The binder, an antibody Fv, covers a compact and largely apolar surface of the target, NAD(P)H-quinone oxidoreductase subunit I, chloroplastic. Small and aliphatic residues from helices and strands form its centre, while the loops around them offer exposed backbone, an arginine and a few polar side chains. The subunit belongs to respiratory complex I and its relatives, and its cysteine motifs are of the kind that hold iron-sulfur clusters.

The target sequence is: MRGVNELAEVRVFGEKCKSCGLCVAVCPRQVLAIGDKANSRGYYTVVAADQENCAGCALCGLMCPDIALEVYKES

The starting Fv, VH then VL, is: VH: QVQLVQSGAEVAKPGTSVKLSCKASGYTFDLSAIQWVKQRPGQGLEWIGTIAVLFGVAGYAQKFQGKATLTADKSSKTVYMHLSSLASEDSAVYYCARYDLRPYPKPEYWGQGTSVTVSS VL: DIVMTQSHLSMSTSLGDPVSITCKASQDIGKFVAWYQQKPGQSPRRLIYSLSRRDIGVPDRFTGSGAGTDFTFTISSVQAEDLAVYYCQQHDSLPVTFGGGTKLEIK

Predicted starting complex, target first:
Amino acid sequence: MRGVNELAEVRVFGEKCKSCGLCVAVCPRQVLAIGDKANSRGYYTVVAADQENCAGCALCGLMCPDIALEVYKES
Amino acid sequence: QVQLVQSGAEVAKPGTSVKLSCKASGYTFDLSAIQWVKQRPGQGLEWIGTIAVLFGVAGYAQKFQGKATLTADKSSKTVYMHLSSLASEDSAVYYCARYDLRPYPKPEYWGQGTSVTVSS
Amino acid sequence: DIVMTQSHLSMSTSLGDPVSITCKASQDIGKFVAWYQQKPGQSPRRLIYSLSRRDIGVPDRFTGSGAGTDFTFTISSVQAEDLAVYYCQQHDSLPVTFGGGTKLEIK
């Protein structure tokens, strides 16, 4: 299974994040968490704590009310 | 430290609604999510939905869309689940459970459960 | 929805003996299985998630193993307080789903 598998990645745009937490709560694979670093507006931002578990389903991005997440699959 | 205290047992008639509560105590209410789980006798466990409490944003299992509505009141550290159009299959014990949204640790804390009985 | 099947509704064992409870998923769920314990009259408690990770405070006699669709929960030396129903749960995709439960009886 080596070499050809696509990697999935969630990218967080920290300055858009308002610490809603829904993306963390809905990810069944527990890829995301609320980090301990605040952005310039004082919100703790979401981080990809376990990026290798991401399946690329994009549910987190679809649910984020602040459009702070994008999900990519590398081709 | 984290405790979830759920509201008392409910007896309701078919076609009515009920609102269950889950009151959290502890320091991290805003950085947590509350999930709700249904358990019918002998039927095991079903996930209903989850609410991220900071802004009260919720997601639901498709089976419970339109049946359950989750809300949060930050000032009282309480989340609510509204069950509508009650039927006999809604008779169950309903649990709230909380987990921390921070990286680690992510322990789960459960309320004691609320029994709902729908009878004619 | 992913169906999680526990083929044994109950199992009997003796104190100090090992016991294993099995669970089968209706499709490949990778490592994303959890195990819950529910003692009589109590709420569920997660013991293990992501295949083999024990939650905080869970004794090391509780282990999880398996892959793909076939998973096993093992208690290496059964204690009296382990009398409970044990549920597997998949957390690969939403909605997360539970098995029907296996009741452990101690004799």
């Amino acid at each position: 299974m080596r070499g050809v598998n696509e990697l999935a990645e969630v990218r967080v745009f920290g300055e858009k994040c308002k610490s809603c937490g829904l993306c963390v709560a809905v990810c069944p694979r527990q890829v995301l968490a609320i980090g301990d670093k605040a952005n310039s507006r004082g919100y703790y931002t979401v981080v990809a704590a376990d990026q290798e578990n991401c399946a690329g389903c994009a549910l987190c991005g679809l649910m984020c009310p602040d459009i702070a997440l994008e999900v990519y699959k590398e081709s | 430290q984290v405790q979830l205290v759920q509201s008392g047992a409910e007896v309701a008639k078919p076609g009515t609604s009920v609102k269950l509560s889950c009151k959290a105590s502890g320091y991290t209410f805003d950085l947590s999510a509350i999930q709700w789980v249904k358990q019918r006798p002998g039927q095991g466990l079903e996930w209903i939905g989850t609410i991220a409490v900071l802004f009260g944003v919720a997601g639901y299992a498709q089976k419970f869309q339109g049946k359950a509505t989750l809300t949060a009141d930050k000032s009282s550290k309480t989340v609510y689940m509204h069950l509508s159009s009650l039927a006999s299959e809604d008779s169950a014990v309903y649990y709230c459970a909380r987990y921390d949204l921070r990286p680690y640790p992510k322990p789960e804390y459960w309320g004691q459960g609320t029994s709902v009985t729908v009878s004619s | 929805d992913i169906v999680m099947t526990q083929s044994h509704l109950s199992m009997s064992t003796s104190l100090g003996d090992p016991v294993s409870i099995t669970c089968k998923a209706s499709q490949d769920i990778g490592k994303f299985v959890a195990w819950y314990q529910q003692k009589p009259g109590q709420s569920p408690r997660r013991l293990i998630y992501s295949l083999s990770r024990r939650d905080i405070g869970v004794p090391d006699r509780f282990t999880g193993s398996g892959a793909g669709t076939d998973f096993t929960f093992t208690i290496s030396s059964v204690q009296a307080e382990d009398l409970a129903v044990y549920y597997c749960q998949q957390h690969d995709s939403l909605p997360v789903t539970f098995g029907g439960g296996t009741k452990l009886e101690i004799k």

Residues are numbered sequentially along each chain shown, not by an antibody numbering scheme. Everything below is computed rather than measured: a structure prediction model supplies the complexes, and its view of the interface, not a laboratory assay, decides whether a mutation counts as helpful or harmful.

In the starting model, VH covers most of the apolar centre. Leu101 in CDR-H3 touches target Gly21, Val24, Ala25 and Ile34 and pairs backbone to backbone with Ile34. Tyr99 hydrogen-bonds to the backbone of target Ala25, and Lys106 to that of Leu32. In CDR-H2, Ala52, Leu54, Phe55 and Val57 line the stretch from target Lys18 to Leu22. VL holds the other edge: Phe32 and Asp92 engage target Arg29, His91 reaches the backbone of Pro28, Lys31 hydrogen-bonds to Asn53, and Leu94 sits among Val26, Pro28 and Leu59. This Fv is the first parent sequence.

VH L31Y/A58W

The first mutant enlarges two VH residues. Leu31, in CDR-H1, rests against target Ile34. Ala58, near the end of CDR-H2, makes only slight contact with target Leu22.

Together the mutations are expected to make little difference, and the parent sequence stays as it is. Tyr31 keeps Ile34 and adds target Tyr44, while Trp58 touches Leu22 and Met63 only lightly. The added aromatic bulk apparently finds little new surface to bury.

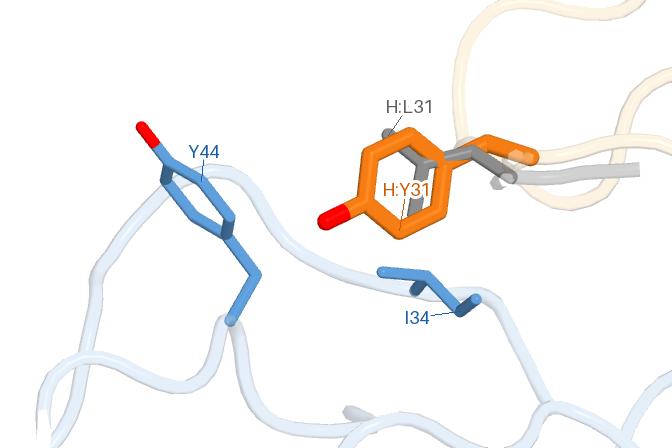
VH L31Y beside target residues Ile34 and Tyr44, with the old side chain in gray, the new one in orange and the target in blue. Dashes in these pictures mark polar contacts in a single prediction; the text follows the consensus of the predictions, so the two can differ.

VH R102S/VL H91K

This mutant changes both chains. VH Arg102, in CDR-H3, brushes target Ala33 and Ile34. VL His91, in CDR-L3, uses its side chain to hydrogen-bond to the backbone of target Pro28.

The pair is expected to hurt, so neither mutation is carried forward. Neither Ser102 nor Lys91 is placed confidently enough in the model for its contacts to be read. Loss of the histidine's hydrogen bond is a possible cause, but the two mutations cannot be separated here.

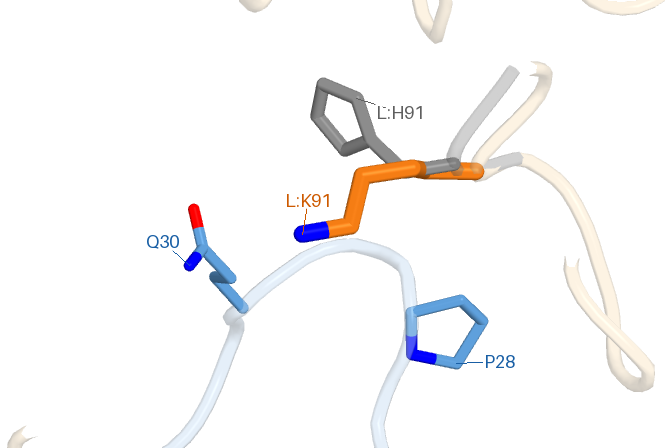
VL H91K beside target residues Pro28 and Gln30.

VH V57A

VH Val57 lies in CDR-H2, where it touches target Cys20 and Leu22. The mutation trims it to alanine, removing two methyl groups from an apolar contact.

The smaller residue is expected to help, and V57A enters the parent sequence. Ala57 keeps Leu22 but gives up Cys20, while neighbouring VH Thr50 now packs against target Ala25. One reading is that valine is slightly too bulky here, and that a smaller side chain lets the rest of the loop settle better.

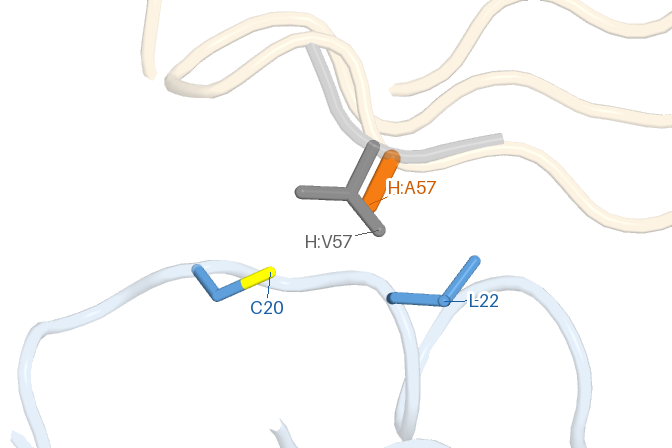
VH V57A beside target residues Cys20 and Leu22.

VL H91Y

VL His91 is tested again, now alone and with an aromatic replacement. In the parent sequence its side chain still hydrogen-bonds to the backbone of target Pro28. Tyrosine is larger, but it too is aromatic and can form hydrogen bonds.

The mutation is expected to hurt, and His91 stays. Tyr91 does pack against Pro28, yet the hydrogen bond to the backbone is gone. Contact with the proline ring probably does not repay the lost polar interaction.

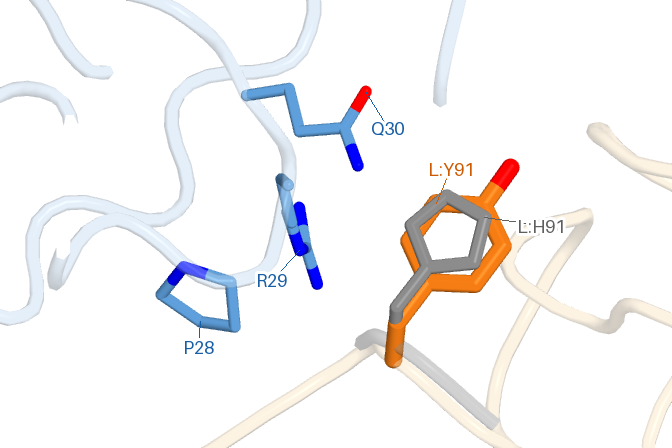
VL H91Y beside target residues Pro28, Arg29 and Gln30.

VH P103L

VH Pro103 sits in CDR-H3 and rests on target Ala33, in a strand at the apolar centre. Leucine replaces the rigid ring with a flexible aliphatic chain.

P103L is expected to help and joins V57A in the parent sequence. Leu103 packs against Ala33, just as the proline does, so the listed contacts do not explain the gain.

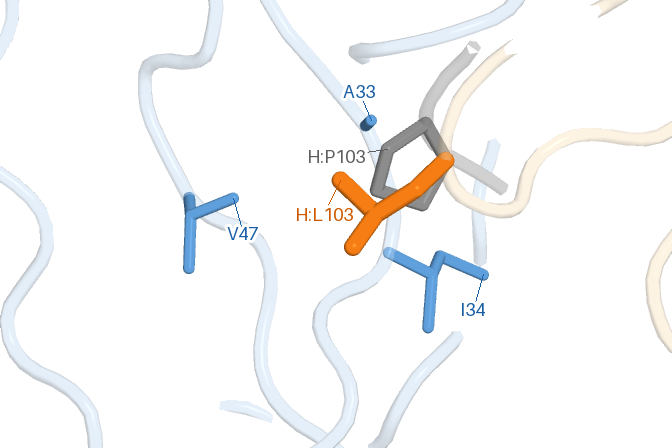
VH P103L beside target residues Ala33, Ile34 and Val47.

VL F32Y

VL Phe32, in CDR-L1, packs against target Arg29 and Asn53. Tyrosine keeps the ring and adds a single hydroxyl group, next to a target asparagine that VL Lys31 already engages.

Despite its modest size, the change is expected to hurt, and Phe32 remains. Tyr32 keeps both packing contacts and gains a hydrogen bond to Asn53. In exchange, Lys31 loses its own hydrogen bond to Asn53, and the backbone of VL Asp92 loses its hydrogen bond to Arg29. The new polar group seems to displace existing interactions rather than add to them.

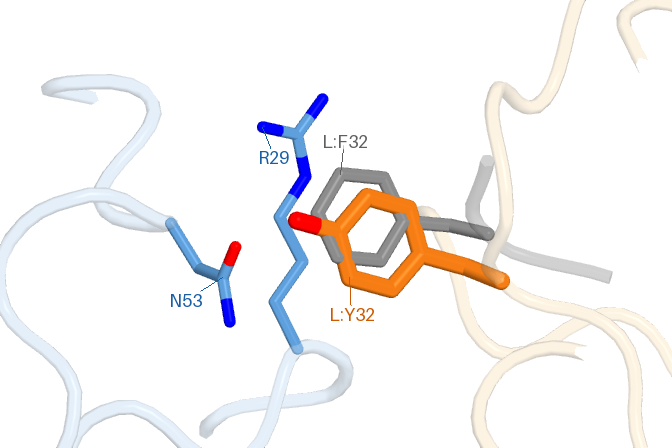
VL F32Y beside target residues Arg29 and Asn53.

VL D92Q

VL Asp92, in CDR-L3, holds target Arg29 in two ways: its backbone forms a hydrogen bond, and its acidic side chain forms a salt bridge. Glutamine is longer, polar and uncharged.

The mutation is expected to hurt, and the aspartate is retained. Gln92 keeps the backbone hydrogen bond and packs against Arg29, but its side chain makes no polar bond there. That missing side-chain bond is the likeliest cost.

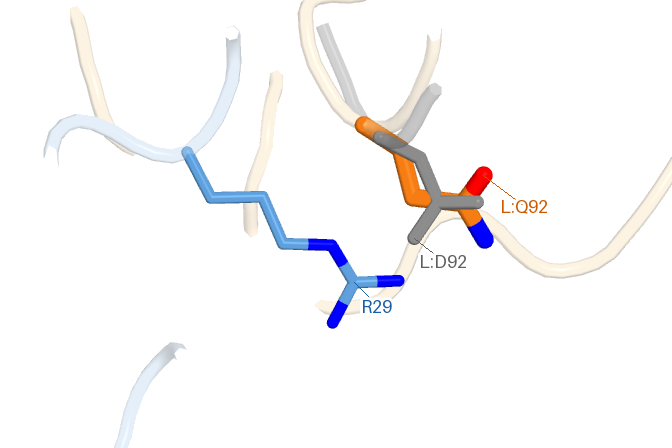
VL D92Q beside target residue Arg29.

VH L103I/VL L94K

One mutation here is conservative and the other is not. VH Leu103 packs against target Ala33, and isoleucine merely moves the branch in its side chain. VL Leu94, in CDR-L3, packs among target Val26, Pro28 and Leu59, and lysine puts a positive charge in its place.

The double mutant is expected to hurt badly, and the parent sequence is unchanged. Ile103 keeps Ala33 and gains a backbone pairing with Ile34. Lys94 retains Val26 and Pro28 but loses Leu59, and VH Thr50 no longer packs against Ala25. A charge among apolar residues is a plausible main cause, though the mutant does not isolate it.

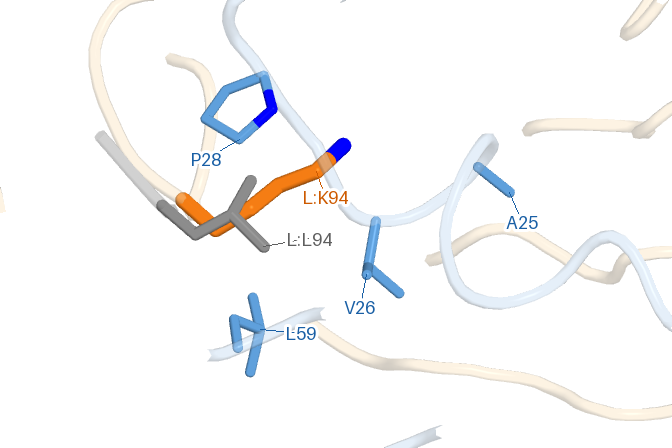
VL L94K beside target residues Ala25, Val26, Pro28 and Leu59.

VH A57V

This mutant restores the original valine at VH position 57, now in a parent sequence that also carries Leu103. Ala57 packs against target Leu22, with Thr50 against Ala25 nearby.

Going back to valine is expected to hurt, and Ala57 is kept. Val57 regains target Cys20 and still touches Leu22, but Thr50 loses Ala25. The result mirrors V57A and again suggests that the smaller side chain fits better, even though it touches less of the target itself.

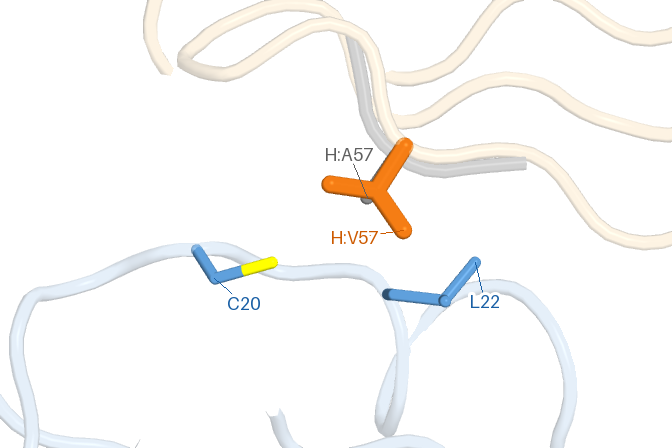
VH A57V beside target residues Cys20 and Leu22.

VH Y99I/VL D92L

Both mutations exchange a polar or partly polar residue for an aliphatic one. VH Tyr99, in CDR-H3, has only slight contact with target Val24 in this parent sequence. VL Asp92 holds Arg29 through its backbone hydrogen bond and its salt bridge.

The combination is expected to hurt, and both original residues stay. Ile99 has no steady contact with the target. Leu92 packs against target Val4 and keeps the backbone hydrogen bond to Arg29, but the salt bridge disappears, as does Thr50's contact with Ala25. Leucine offers the arginine no polar partner, which probably contributes, although the share of each mutation is unknown.

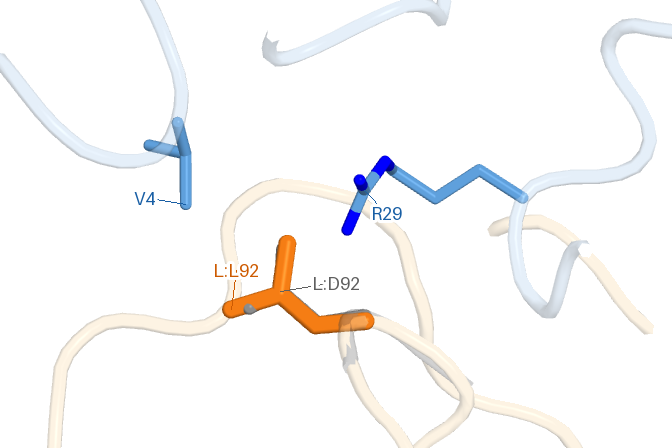
VL D92L beside target residues Val4 and Arg29.

VL D92N

Position 92 in VL is now changed alone to asparagine, which has nearly the size of aspartate but no charge. The residue replaced still forms both the backbone hydrogen bond and the salt bridge with target Arg29.

This mutation is expected to be neutral, and Asp92 remains in the parent sequence. Asn92 keeps the backbone hydrogen bond and replaces the salt bridge with a second hydrogen bond to Arg29, while VH Tyr99 gains packing on Ala25. A short side chain that still bonds to the arginine may be enough, even without a full charge.

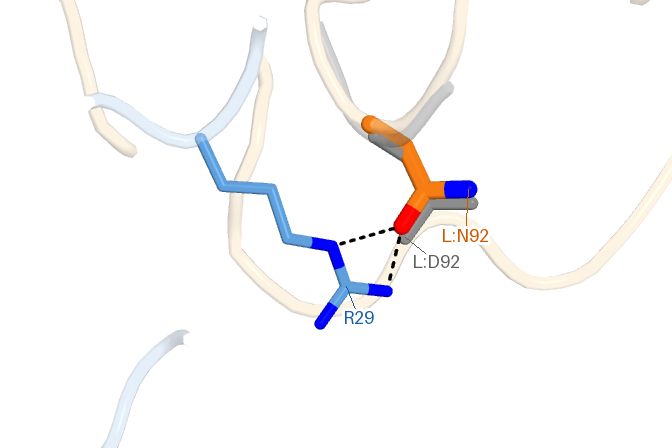
VL D92N beside target residue Arg29.

VH Y99R/VL G30I

VH Tyr99, still in only slight contact with target Val24, becomes a long, positively charged arginine. In the same mutant VL Gly30, a CDR-L1 residue without steady target contact, becomes isoleucine.

The pair is expected to help, and both mutations enter the parent sequence. The side chain of Arg99 hydrogen-bonds to the backbone of Val24 and packs against Gln30, whereas Ile30 only grazes Arg29. VL His91 also gains a backbone pairing with Arg29. The new contacts at Arg99 are the more visible change, but the benefit cannot be assigned to either mutation alone.

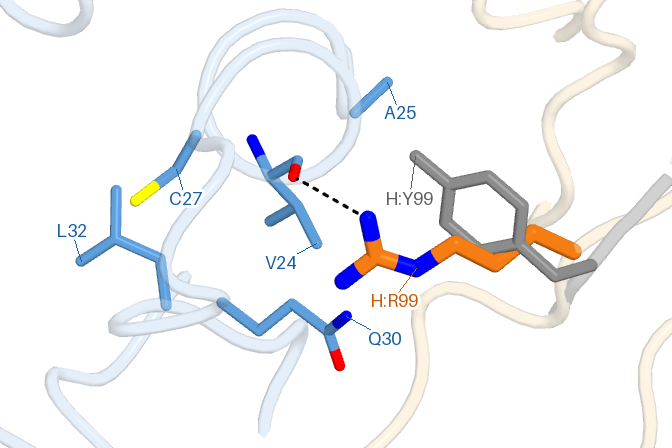
VH Y99R beside target residues Val24, Ala25, Cys27, Gln30 and Leu32.

VH R99I/L103F

Two CDR-H3 residues change together. Arg99 hydrogen-bonds to the backbone of target Val24 and packs against Gln30. Leu103 now packs against target Ala33, Gly35 and Val47 and pairs through its backbone with Ile34. Isoleucine removes the charge at 99, and phenylalanine brings a larger ring to 103.

The double mutant is expected to hurt, so Arg99 and Leu103 are retained. Ile99 only skims Ala25. Phe103 keeps Ala33 and the Ile34 pairing and reaches Ala49, but loses Gly35 and Val47; Thr50 loses Ala25 as well. Isoleucine cannot replace the side-chain hydrogen bond of Arg99, a likely part of the cost, while the effect of Phe103 remains unresolved.

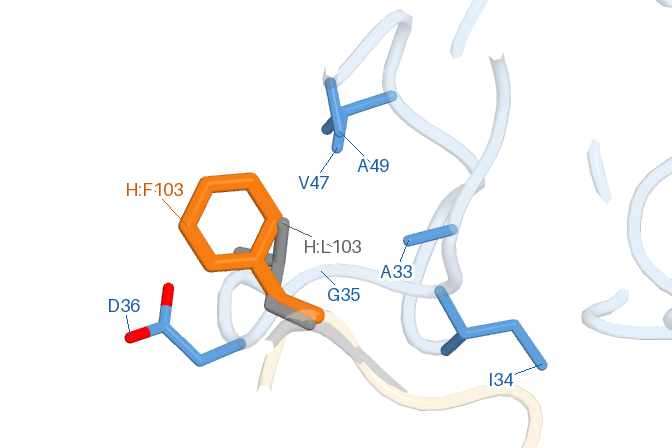
VH L103F beside target residues Ala33, Ile34, Gly35, Asp36, Val47 and Ala49.

VH F55Y

VH Phe55, at the tip of CDR-H2, packs against target Lys18 and Cys20. Tyrosine preserves the aromatic ring and adds a hydroxyl group.

Alone, this mutation is expected to change little, and Phe55 stays for now. Tyr55 keeps both packing contacts and adds a hydrogen bond from its side chain to the backbone of Lys18. The extra bond may be offset by the cost of removing water from the hydroxyl group.

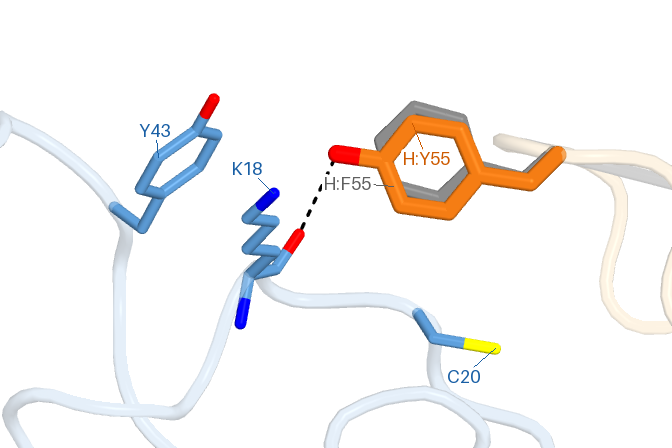
VH F55Y beside target residues Lys18, Cys20 and Tyr43.

VL R53S

VL Arg53, in CDR-L2, forms a salt bridge with target Asp50 in the current parent sequence. Serine is short and uncharged and cannot form that bridge.

The mutation is expected to have almost no effect, and Arg53 is left in place. Ser53 has no steady contact with the target, and VH Arg99 loses its packing on Gln30. The salt bridge therefore seems to contribute little to the predicted interface.

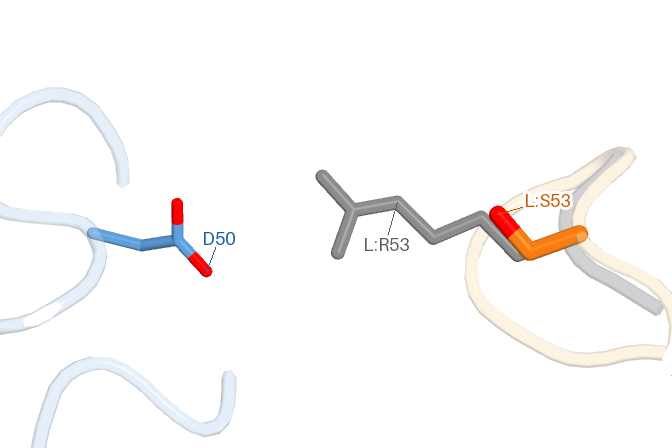
VL R53S beside target residue Asp50.

VL R53G

The same arginine, with the same salt bridge to target Asp50, is now replaced by glycine, which removes the side chain altogether.

Again the prediction shows no real difference, and the parent sequence keeps Arg53. Gly53 makes no steady contact. Like serine, it suggests that this charged contact is dispensable in the model.

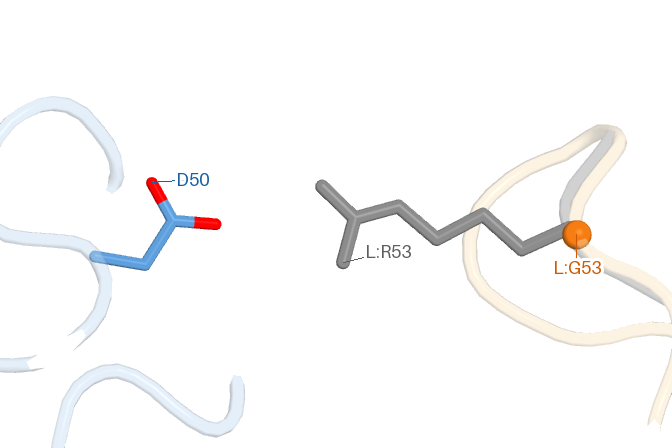
VL R53G beside target residue Asp50.

VH F55Y/A58P

F55Y returns, this time with a second CDR-H2 mutation. Phe55 packs against target Lys18 and Cys20, and Ala58 lightly touches Leu22 and Met63. Proline at 58 adds a ring that stiffens the backbone.

Together they are expected to help, and both enter the parent sequence. Tyr55 again bonds to the backbone of Lys18 and keeps its packing, while Pro58 has the same slight contacts as alanine. Since F55Y alone is neutral, the gain depends on A58P or on the combination; the contacts do not show how, though a stiffer loop is one possibility.

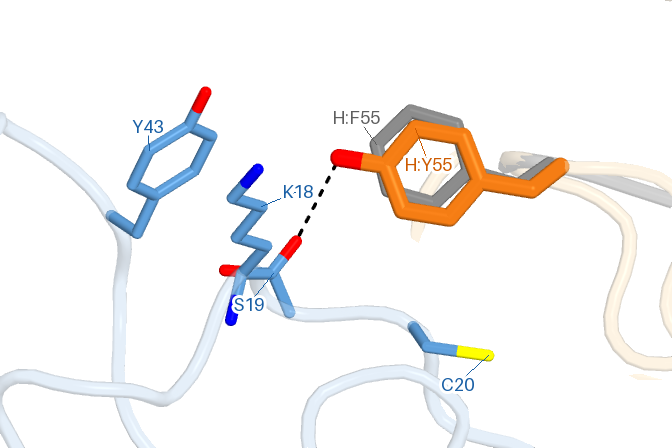
VH F55Y, from the F55Y/A58P mutant, beside target residues Lys18, Ser19, Cys20 and Tyr43.

VL S93T

VL Ser93, in CDR-L3, sits between His91 and Leu94 and only lightly touches target Pro28. Threonine keeps the hydroxyl group and adds one methyl group.

The change is expected to be neutral, and Ser93 stays. Thr93 touches Pro28 as lightly as before. Elsewhere VH Leu103 gains Gly35 and Val47, while the backbone of Asp92 loses its hydrogen bond to Arg29, so the contacts point in both directions.

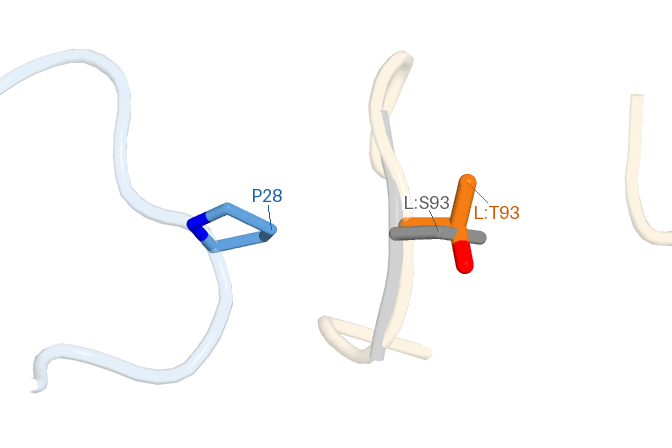
VL S93T beside target residue Pro28.

The best design

The best design is the parent sequence that includes F55Y/A58P. Relative to the starting Fv it carries V57A, P103L, Y99R, F55Y and A58P in VH and G30I in VL. Its interface is modelled with confidence, and it is expected to be a large improvement on the start.

The final Fv, VH then VL, is: VH: QVQLVQSGAEVAKPGTSVKLSCKASGYTFDLSAIQWVKQRPGQGLEWIGTIAVLYGAPGYAQKFQGKATLTADKSSKTVYMHLSSLASEDSAVYYCARRDLRLYPKPEYWGQGTSVTVSS VL: DIVMTQSHLSMSTSLGDPVSITCKASQDIIKFVAWYQQKPGQSPRRLIYSLSRRDIGVPDRFTGSGAGTDFTFTISSVQAEDLAVYYCQQHDSLPVTFGGGTKLEIK

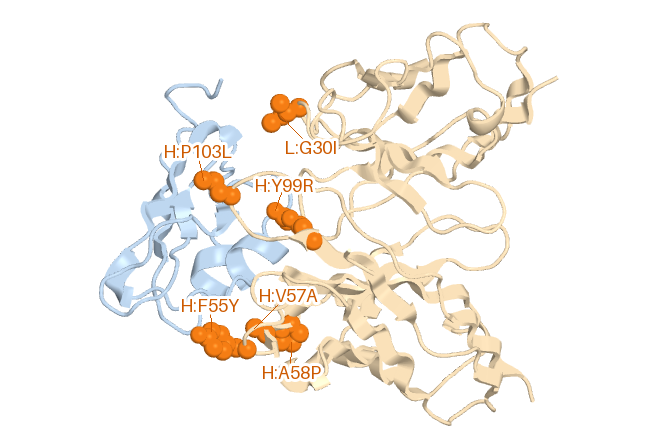
The whole final complex, with the target in pale blue, the binder in pale orange and the side chains that differ from the start shown as orange spheres.

What this surface asks of a binder

The clearest lesson concerns VH position 57, beside target Leu22. The predictions favor alanine over valine in both directions of exchange, so a small residue suits this spot even when a larger one touches more of the target.

On the VL side, target Arg29 and the backbone of Pro28 call for specific polar partners. Position 92 favors a short side chain that bonds to Arg29: aspartate and asparagine are predicted to be equivalent, glutamine is worse, and leucine is worse in a double mutant. Position 91 favors histidine; tyrosine alone loses the bond to Pro28 and is expected to hurt, and lysine does no better in combination. Position 32 favors phenylalanine, because a hydroxyl group there comes with the loss of neighbouring hydrogen bonds.

The apolar centre favors leucine at VH 103 over proline. Isoleucine and phenylalanine appear only in harmful double mutants, so their own effects remain open. Leucine at VL 94 suits its apolar surroundings, and a lysine there is best avoided, with the same reservation. VH Leu101 has the broadest contacts at this centre, but no mutant tests it.

At VH 99, arginine is the favored choice so far, bonding to the backbone of target Val24, although its gain is shared with G30I. At VH 55, an aromatic residue works with or without the hydroxyl group, and its combination with proline at 58 is favored. VL Arg53 matters little despite its salt bridge. Overall, the predictions favor small or aliphatic residues against the apolar centre and well-matched polar groups at Arg29 and the exposed backbone, and they warn against added bulk, charge or hydroxyl groups that disturb contacts already in place.